# Redesigning a minibinder for an MmcQ/YjbR family protein

The chemical problem at this site was to cover a mixed surface: strands bearing small and hydrophobic residues, bordered by aromatic rings and basic side chains. A binder had to bury the greasy parts without stranding a charge. The target was an MmcQ/YjbR family DNA-binding protein from Polyangiaceae, possibly a single domain of it, and the starting point was a helical minibinder of 67 residues. All structures and binding outcomes here were predicted computationally, not measured.

Target sequence: MQGPGGILERFRAICMSLPEATEVLAWGHPTFRVKDKIFAGIGGKNGVWSFGVKTTLEMQAGLVATDPRFTIAKYVGKHGWVDVRIDEQKDGPVDWNEVRALVVGSYKMIAPKALASRVED

Starting binder: SLREAITEAARIFRRTGSLELFEEEIERYLEENPDEDIDEFEDILFFLAMYGEQESIRKFADWWLSQ

Structure prediction before any mutation:
Amino acid sequence: MQGPGGILERFRAICMSLPEATEVLAWGHPTFRVKDKIFAGIGGKNGVWSFGVKTTLEMQAGLVATDPRFTIAKYVGKHGWVDVRIDEQKDGPVDWNEVRALVVGSYKMIAPKALASRVED
Amino acid sequence: SLREAITEAARIFRRTGSLELFEEEIERYLEENPDEDIDEFEDILFFLAMYGEQESIRKFADWWLSQ
Repeated sequence: MQGPGGILERFRAICMSLPEATEVLAWGHPTFRVKDKIFAGIGGKNGVWSFGVKTTLEMQAGLVATDPRFTIAKYVGKHGWVDVRIDEQKDGPVDWNEVRALVVGSYKMIAPKALASRVED
Repeated sequence: SLREAITEAARIFRRTGSLELFEEEIERYLEENPDEDIDEFEDILFFLAMYGEQESIRKFADWWLSQ
């Protein structure tokens, strides 16, 4: 019935569904870009994944203050980036609607308006 | 400049092997220069933030300093 991929494959599918998205490997790690600007990335080790997306500073502050899965990204945190933990043993099943909303929000902040306007929230 | 700060962090890492000292050098620069435009290096900083463990930083430093 369903052919769900692993966490990496489902995350990739979300990112690659967006207009003119490309995947670029940075030293073997997936980054997803629009017009050469990163809007998301994902990494995993020992069955635990995390992904990075850009948010507004207000949203970043609210997420980090209320949800232990979210942390402010090093170096780029002052520019709205957050890291999001994916660990099904610790946090339960992944909420893929939430993941999509975060990725789309980041994409819309980074993409040209013409491309961003083509994406349903 | 941010390029010079990354270069110094890479040199520190090559000399010491210390992730902490590498990170401190970049963080200090960014804290002292909060208004600097990071567009040129945002991808590199994103990589360092997301994937910056011992072996990845070693490979990065070797690559960065070889240019």

Each trial mutated the baseline, meaning the best design so far, and was compared with it.

## Trial 1: D43T, M50N, W63F

With D43T, M50N and W63F, the binder was predicted to hold the target far less firmly. In binder helix 3, Met50 had rested against the target's Ile42 and Phe51, whereas the shorter, polar Asn50 only grazed that area. Thr43 gained a hydrogen bond to target Arg33, and Phe63 still met target Trp27. Lost hydrophobic burial was a plausible cause, though not isolated.

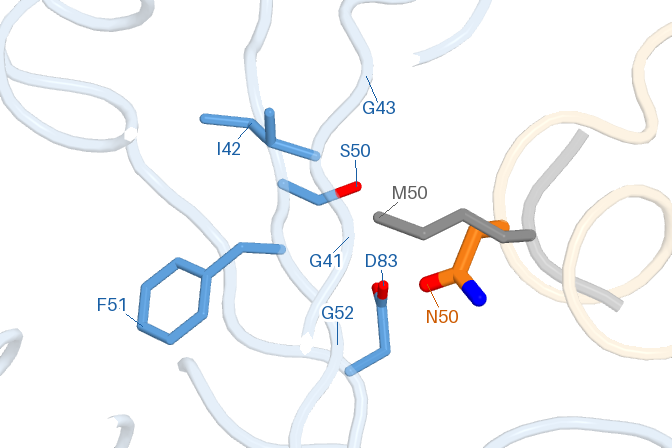
M50N near target Ile42, Phe51 and Gly52, with the old side chain gray, the new one orange and target residues blue. Each close-up shows one of several predicted models, with close polar atoms joined by dashes; a bond that most other predictions lack is treated as absent in the text.

## Trial 2: E31R, F47E, M50F

With E31R, F47E and M50F introduced, the predicted affinity rose. Phe50 lay across the target's Phe51, Gly52, Ala73 and Asp83, apparently filling a shallow hollow. Glu47, also in helix 3, gave up the old ring's contact with target Trp27 but formed a salt bridge with target Arg33. Position 31 had no lasting contact before or after. The credit could not be divided, and all three mutations entered the baseline.

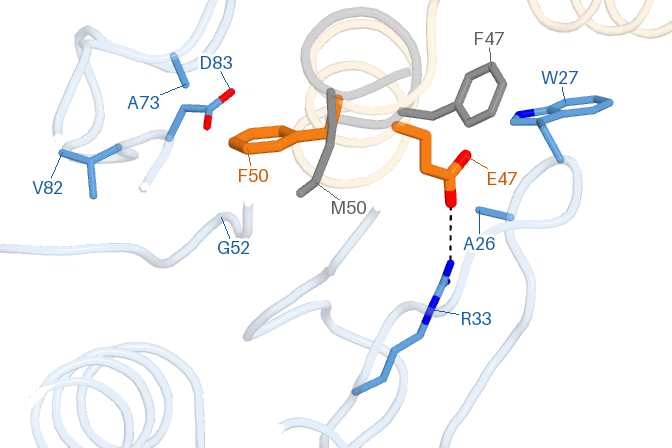
M50F and F47E with target Trp27, Arg33, Gly52 and Ala73.

## Trial 3: E23R, D43R

Put simply, E23R and D43R made the modelled binder stick far less tightly. No reliable placement emerged. Binder Glu23, in helix 2, had paired with target Lys74, and Asp43 had hydrogen-bonded to the backbone of target Ile38. Reversing both charges beside a basic surface probably replaced attraction with repulsion.

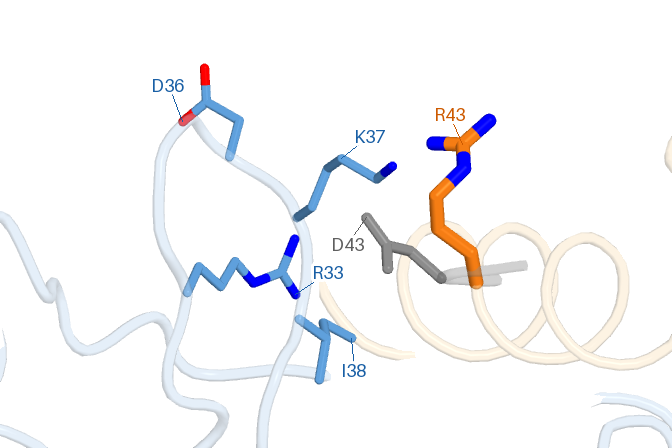
D43R, overlaid on the earlier design's pose, near target Arg33, Lys37 and Ile38.

## Trial 4: I26A, I38V

With I26A and I38V, the predicted hold was much weaker. Ala26 in helix 2 still touched target Tyr75, but with less surface to offer. Val38, in the following loop, lost the isoleucine's contact with target His79. Trimming both side chains may have left the target's loop poorly covered.

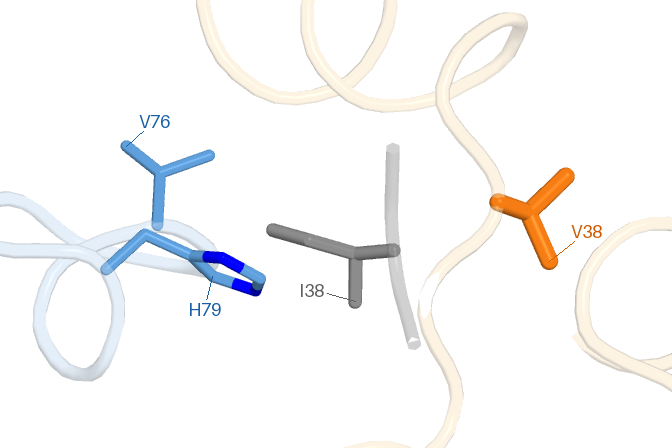
I38V beside target Val76 and His79.

## Trial 5: F46W, F60R

The computed affinity fell with F46W and F60R. Binder Trp46 kept the phenylalanine's contacts with target Ile38, Gly41, Gly52 and Trp81, and added Val76. Arg60 in helix 4 still lay against target Trp27. The contacts did not explain the decline, though crowding at 46 or a charge replacing the ring at 60 could have.

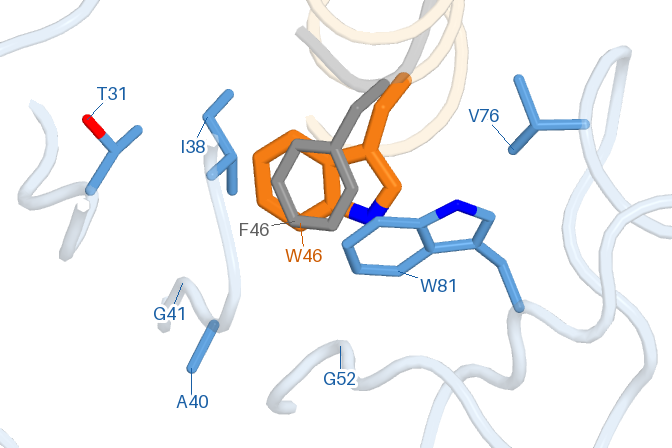
F46W among target Ile38, Gly41, Gly52, Val76 and Trp81.

## Trial 6: R31A, F60L

R31A and F60L made the binder stick much less tightly in the prediction. Position 31 remained out of steady contact, Leu60 still reached target Trp27, and binder Glu47 gained a hydrogen bond to that tryptophan. Nothing here accounted for so large a drop, although leucine may have matched the flat indole less well than phenylalanine.

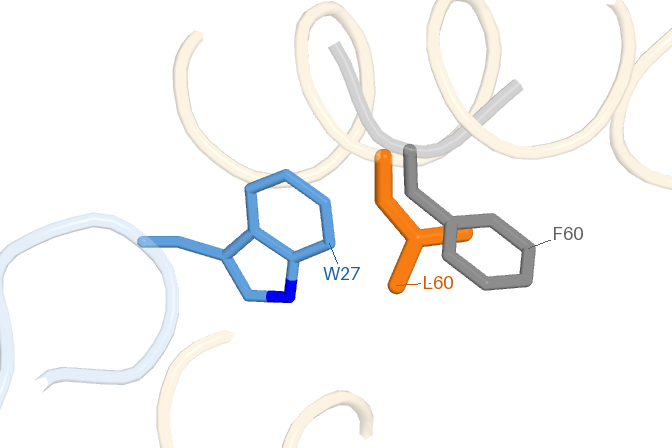
F60L against target Trp27.

## Trial 7: E47Q, L48H

With E47Q and L48H, the binder was expected to grip far less firmly. Neutral Gln47 hydrogen-bonded to target Trp27 but lost the salt bridge to target Arg33, which paired with binder Asp43 instead. Asp43 in turn lost its bond to the target backbone. His48 stayed against target Tyr75, putting a polar ring where leucine had been. Either mutation could have been responsible.

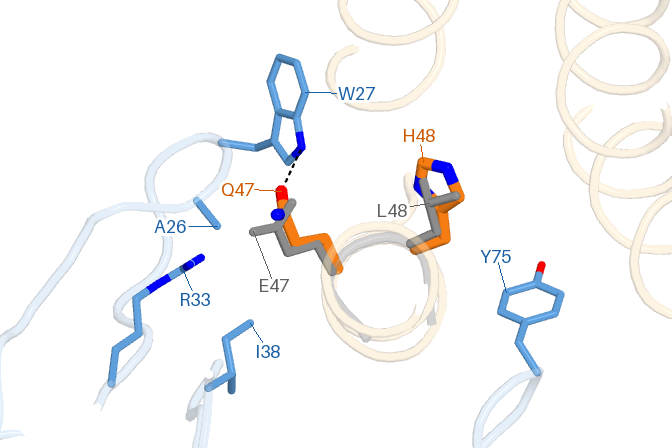
E47Q and L48H with target Trp27, Arg33 and Tyr75.

## Trial 8: D39S, Y51H

With D39S and Y51H introduced, the modelled affinity rose. Binder Tyr51, at the end of helix 3, had touched the target's Ala26, His29, Thr31 and Ile42 and hydrogen-bonded to the backbone of Pro30 and Ile42. His51 kept only His29. Ser39 just brushed target His79, where the loop aspartate had made no lasting contact. Meanwhile, binder Glu42 gained a hydrogen bond to His79 and binder Ile38 reached target Lys78, so a better-seated loop may have explained the gain. Both mutations were carried forward.

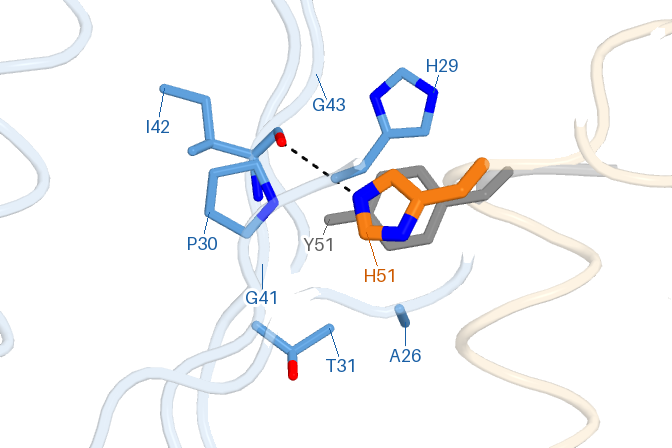
Y51H near target His29, Pro30, Thr31 and Ile42.

## Trial 9: A49G, H51Y, G52N

A49G, H51Y and G52N left the binder predicted to stick far less tightly. The complex could not be modelled with confidence. Ala49 in helix 3 had sat against target Lys74 and Tyr75, and glycine both removed that methyl group and risked loosening the helix. Binder His51 had touched target His29, while binder Gly52 had no steady partner but may have helped the chain turn.

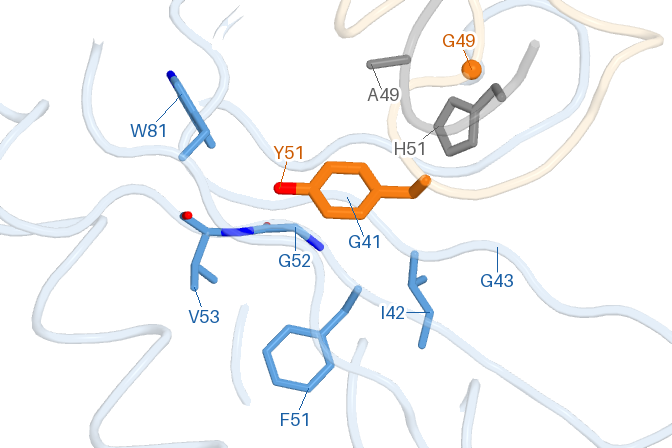
H51Y and A49G, overlaid on the earlier design's pose, near target Gly41, Ile42, Phe51 and Trp81.

## Trial 10: F41Y, H51Y, K59M

With F41Y, H51Y and K59M, the modelled binder held the target about as firmly, and the baseline stayed. Tyr51 recovered its broad contacts and backbone hydrogen bonds, but binder Glu53 lost a hydrogen bond to target His29, and binder Ser56 lost one to the backbone of target Trp27. These changes may have cancelled. Met59 touched Trp27 as lysine had, and loop position 41 still had no steady partner.

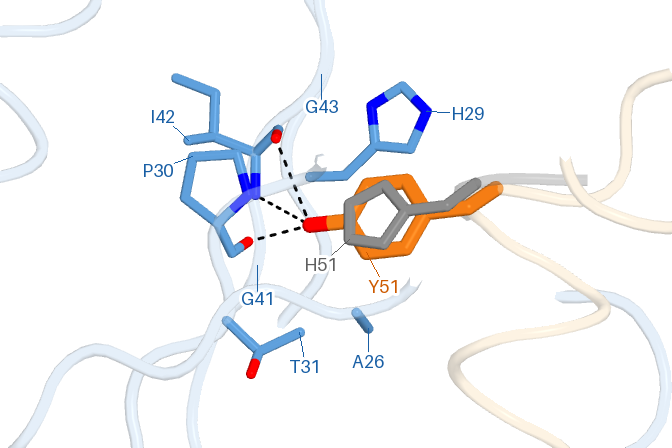
H51Y beside target His29, Pro30, Thr31 and Ile42.

## Trial 11: E27Y, L30K, I38Y

With E27Y, L30K and I38Y, the predicted affinity fell sharply. Tyr27 and Lys30 in helix 2 both kept contact with target Tyr75, but the new lysine lay near target Lys78, inviting repulsion. Tyr38 merely skimmed target His79, where isoleucine had nestled among Val76, Lys78 and His79. Binder hydrogen bonds to Lys78 and His79 also disappeared, suggesting an unseated loop.

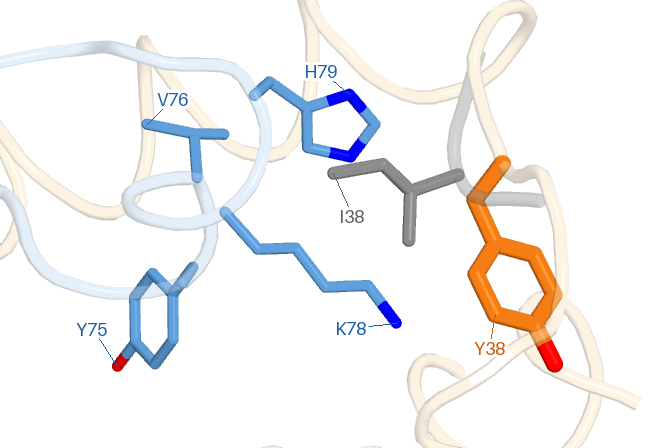
I38Y near target Val76, Lys78 and His79.

## Trial 12: L30P, P34I, E47L

Put simply, L30P, P34I and E47L greatly weakened predicted binding. The binder shifted on the target. Pro30 lost the leucine's contact with target Tyr75 and probably distorted helix 2, while Ile34 lost the loop's backbone hydrogen bond to target Lys78. Leu47 touched target Trp27 and His29 but could not pair with Arg33.

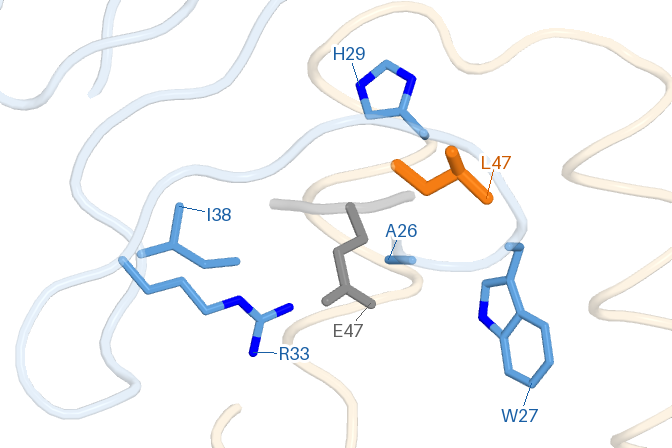
E47L near target Trp27, His29 and Arg33.

## Trial 13: A49G, K59M

With A49G and K59M, the computed hold was far weaker. No trustworthy binding position was found. Binder Ala49 had met target Lys74 and Tyr75, and binder Lys59 had met target Trp27. Because K59M had been tolerated in trial 10, albeit with other mutations, the glycine was the likelier cause.

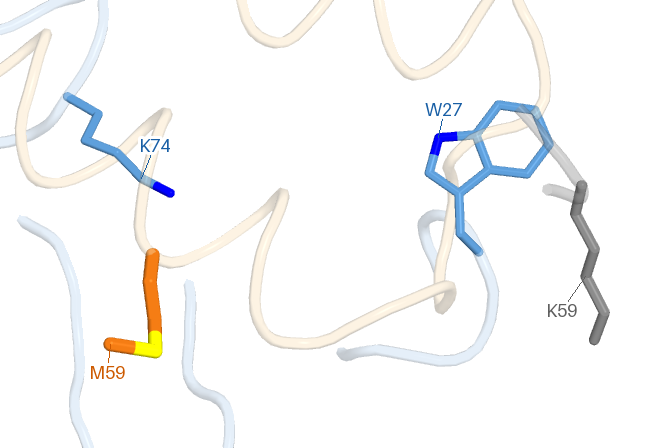
K59M, overlaid on the earlier design's pose, with target Trp27 and Lys74.

## Trial 14: E47W, F60E

The expected affinity dropped steeply with E47W and F60E. Again the binder's placement was uncertain. Trp47 put a bulky ring where glutamate had bonded to target Arg33 and Trp27, and Glu60 put a charge where phenylalanine had covered Trp27. Both plausibly mismatched their surroundings.

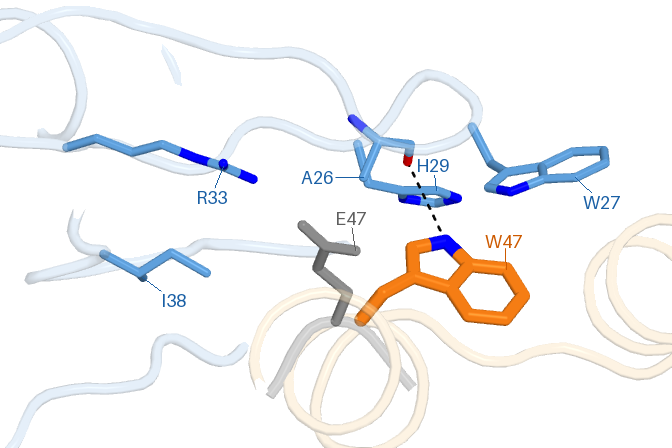
E47W near target Ala26, Trp27 and Arg33.

## Trial 15: E27L, D43F, E47S

E27L, D43F and E47S made the modelled binder stick much less tightly. Leu27 still touched target Tyr75. Phe43 spread over target Asp36, Lys37 and Ile38 but lost the aspartate's backbone hydrogen bond, and Ser47 touched target Trp27 without bridging to Arg33. Added nonpolar contact apparently could not replace these polar links.

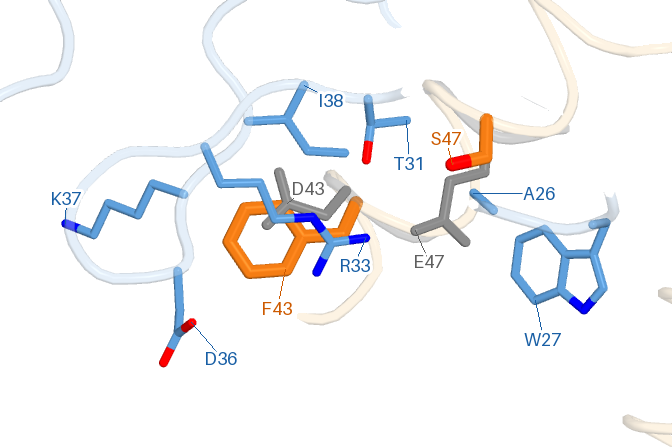
E47S and D43F with target Trp27, Arg33, Lys37 and Ile38.

## Trial 16: A49G, G52N

With A49G and G52N, the binder was predicted to hold on far less firmly. Gly49 scarcely reached target Lys74 and Tyr75, and position 52 remained without a steady partner. Binder hydrogen bonds to target Lys78 and His79 were lost too. Every variant containing A49G had suffered a large predicted loss, which implicated it, although it was never tried alone.

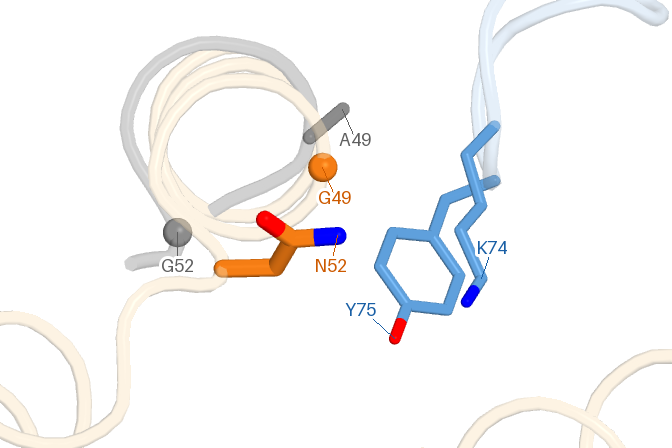
A49G beside target Lys74 and Tyr75.

## Trial 17: I38D, L48F, H51F

With I38D, L48F and H51F introduced, the predicted affinity held roughly steady, and the baseline stayed. Binder Asp38 traded nonpolar contacts for a salt bridge with target Lys78 and a hydrogen bond to target His79. Phe48 remained against target Tyr75, and binder Phe51 reached beyond target His29 to Ala26, Thr31, Gly41 and Ile42. Lost hydrogen bonds from binder Glu42 and Ser56 may have offset any gains.

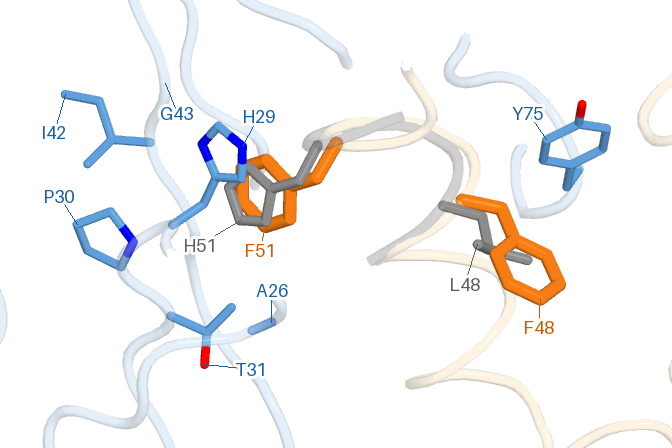
H51F and L48F with target His29, Thr31, Ile42 and Tyr75.

## The final design

The best design came from trial 8 and carried E31R, D39S, F47E, M50F and Y51H. It was predicted to bind far better than the start, with a confidently modelled interface.

Final binder: SLREAITEAARIFRRTGSLELFEEEIERYLRENPDEDISEFEDILFELAFHGEQESIRKFADWWLSQ

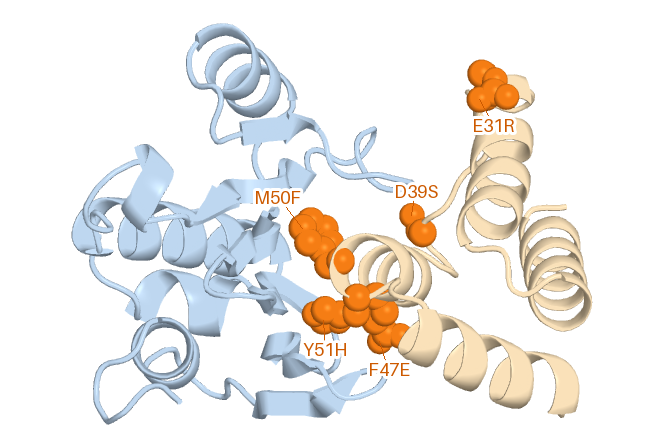
The final complex, with the target pale blue, the binder pale orange and side chains that differ from the start as orange spheres.

## What this target wants

Since mutations always came in groups, these preferences were inferred. The predictions favored a hydrophobic centre on binder helix 3, with Phe46 and Phe50 over the target's strands and Ala49 against its Lys74 and Tyr75. Binder Ile26, Leu30, Leu45 and Leu48 surrounded Tyr75, while Phe60 and Trp63 covered target Trp27.

Around that centre, they favored acidic binder residues: Glu23 for the target's Lys74, Glu42 for its Lys54, His79 and Trp81, Asp43 for its Ile38 backbone, and Glu47 for its Arg33. There was some latitude at binder position 51 (histidine, tyrosine or phenylalanine), 48 (leucine or phenylalanine) and 38 (isoleucine or aspartate).

The predictions argued against glycine at binder position 49, a small polar residue at 50, proline in helix 2, positive charges facing the target's lysines and arginine, and replacing Asp43, Glu47 or Phe60.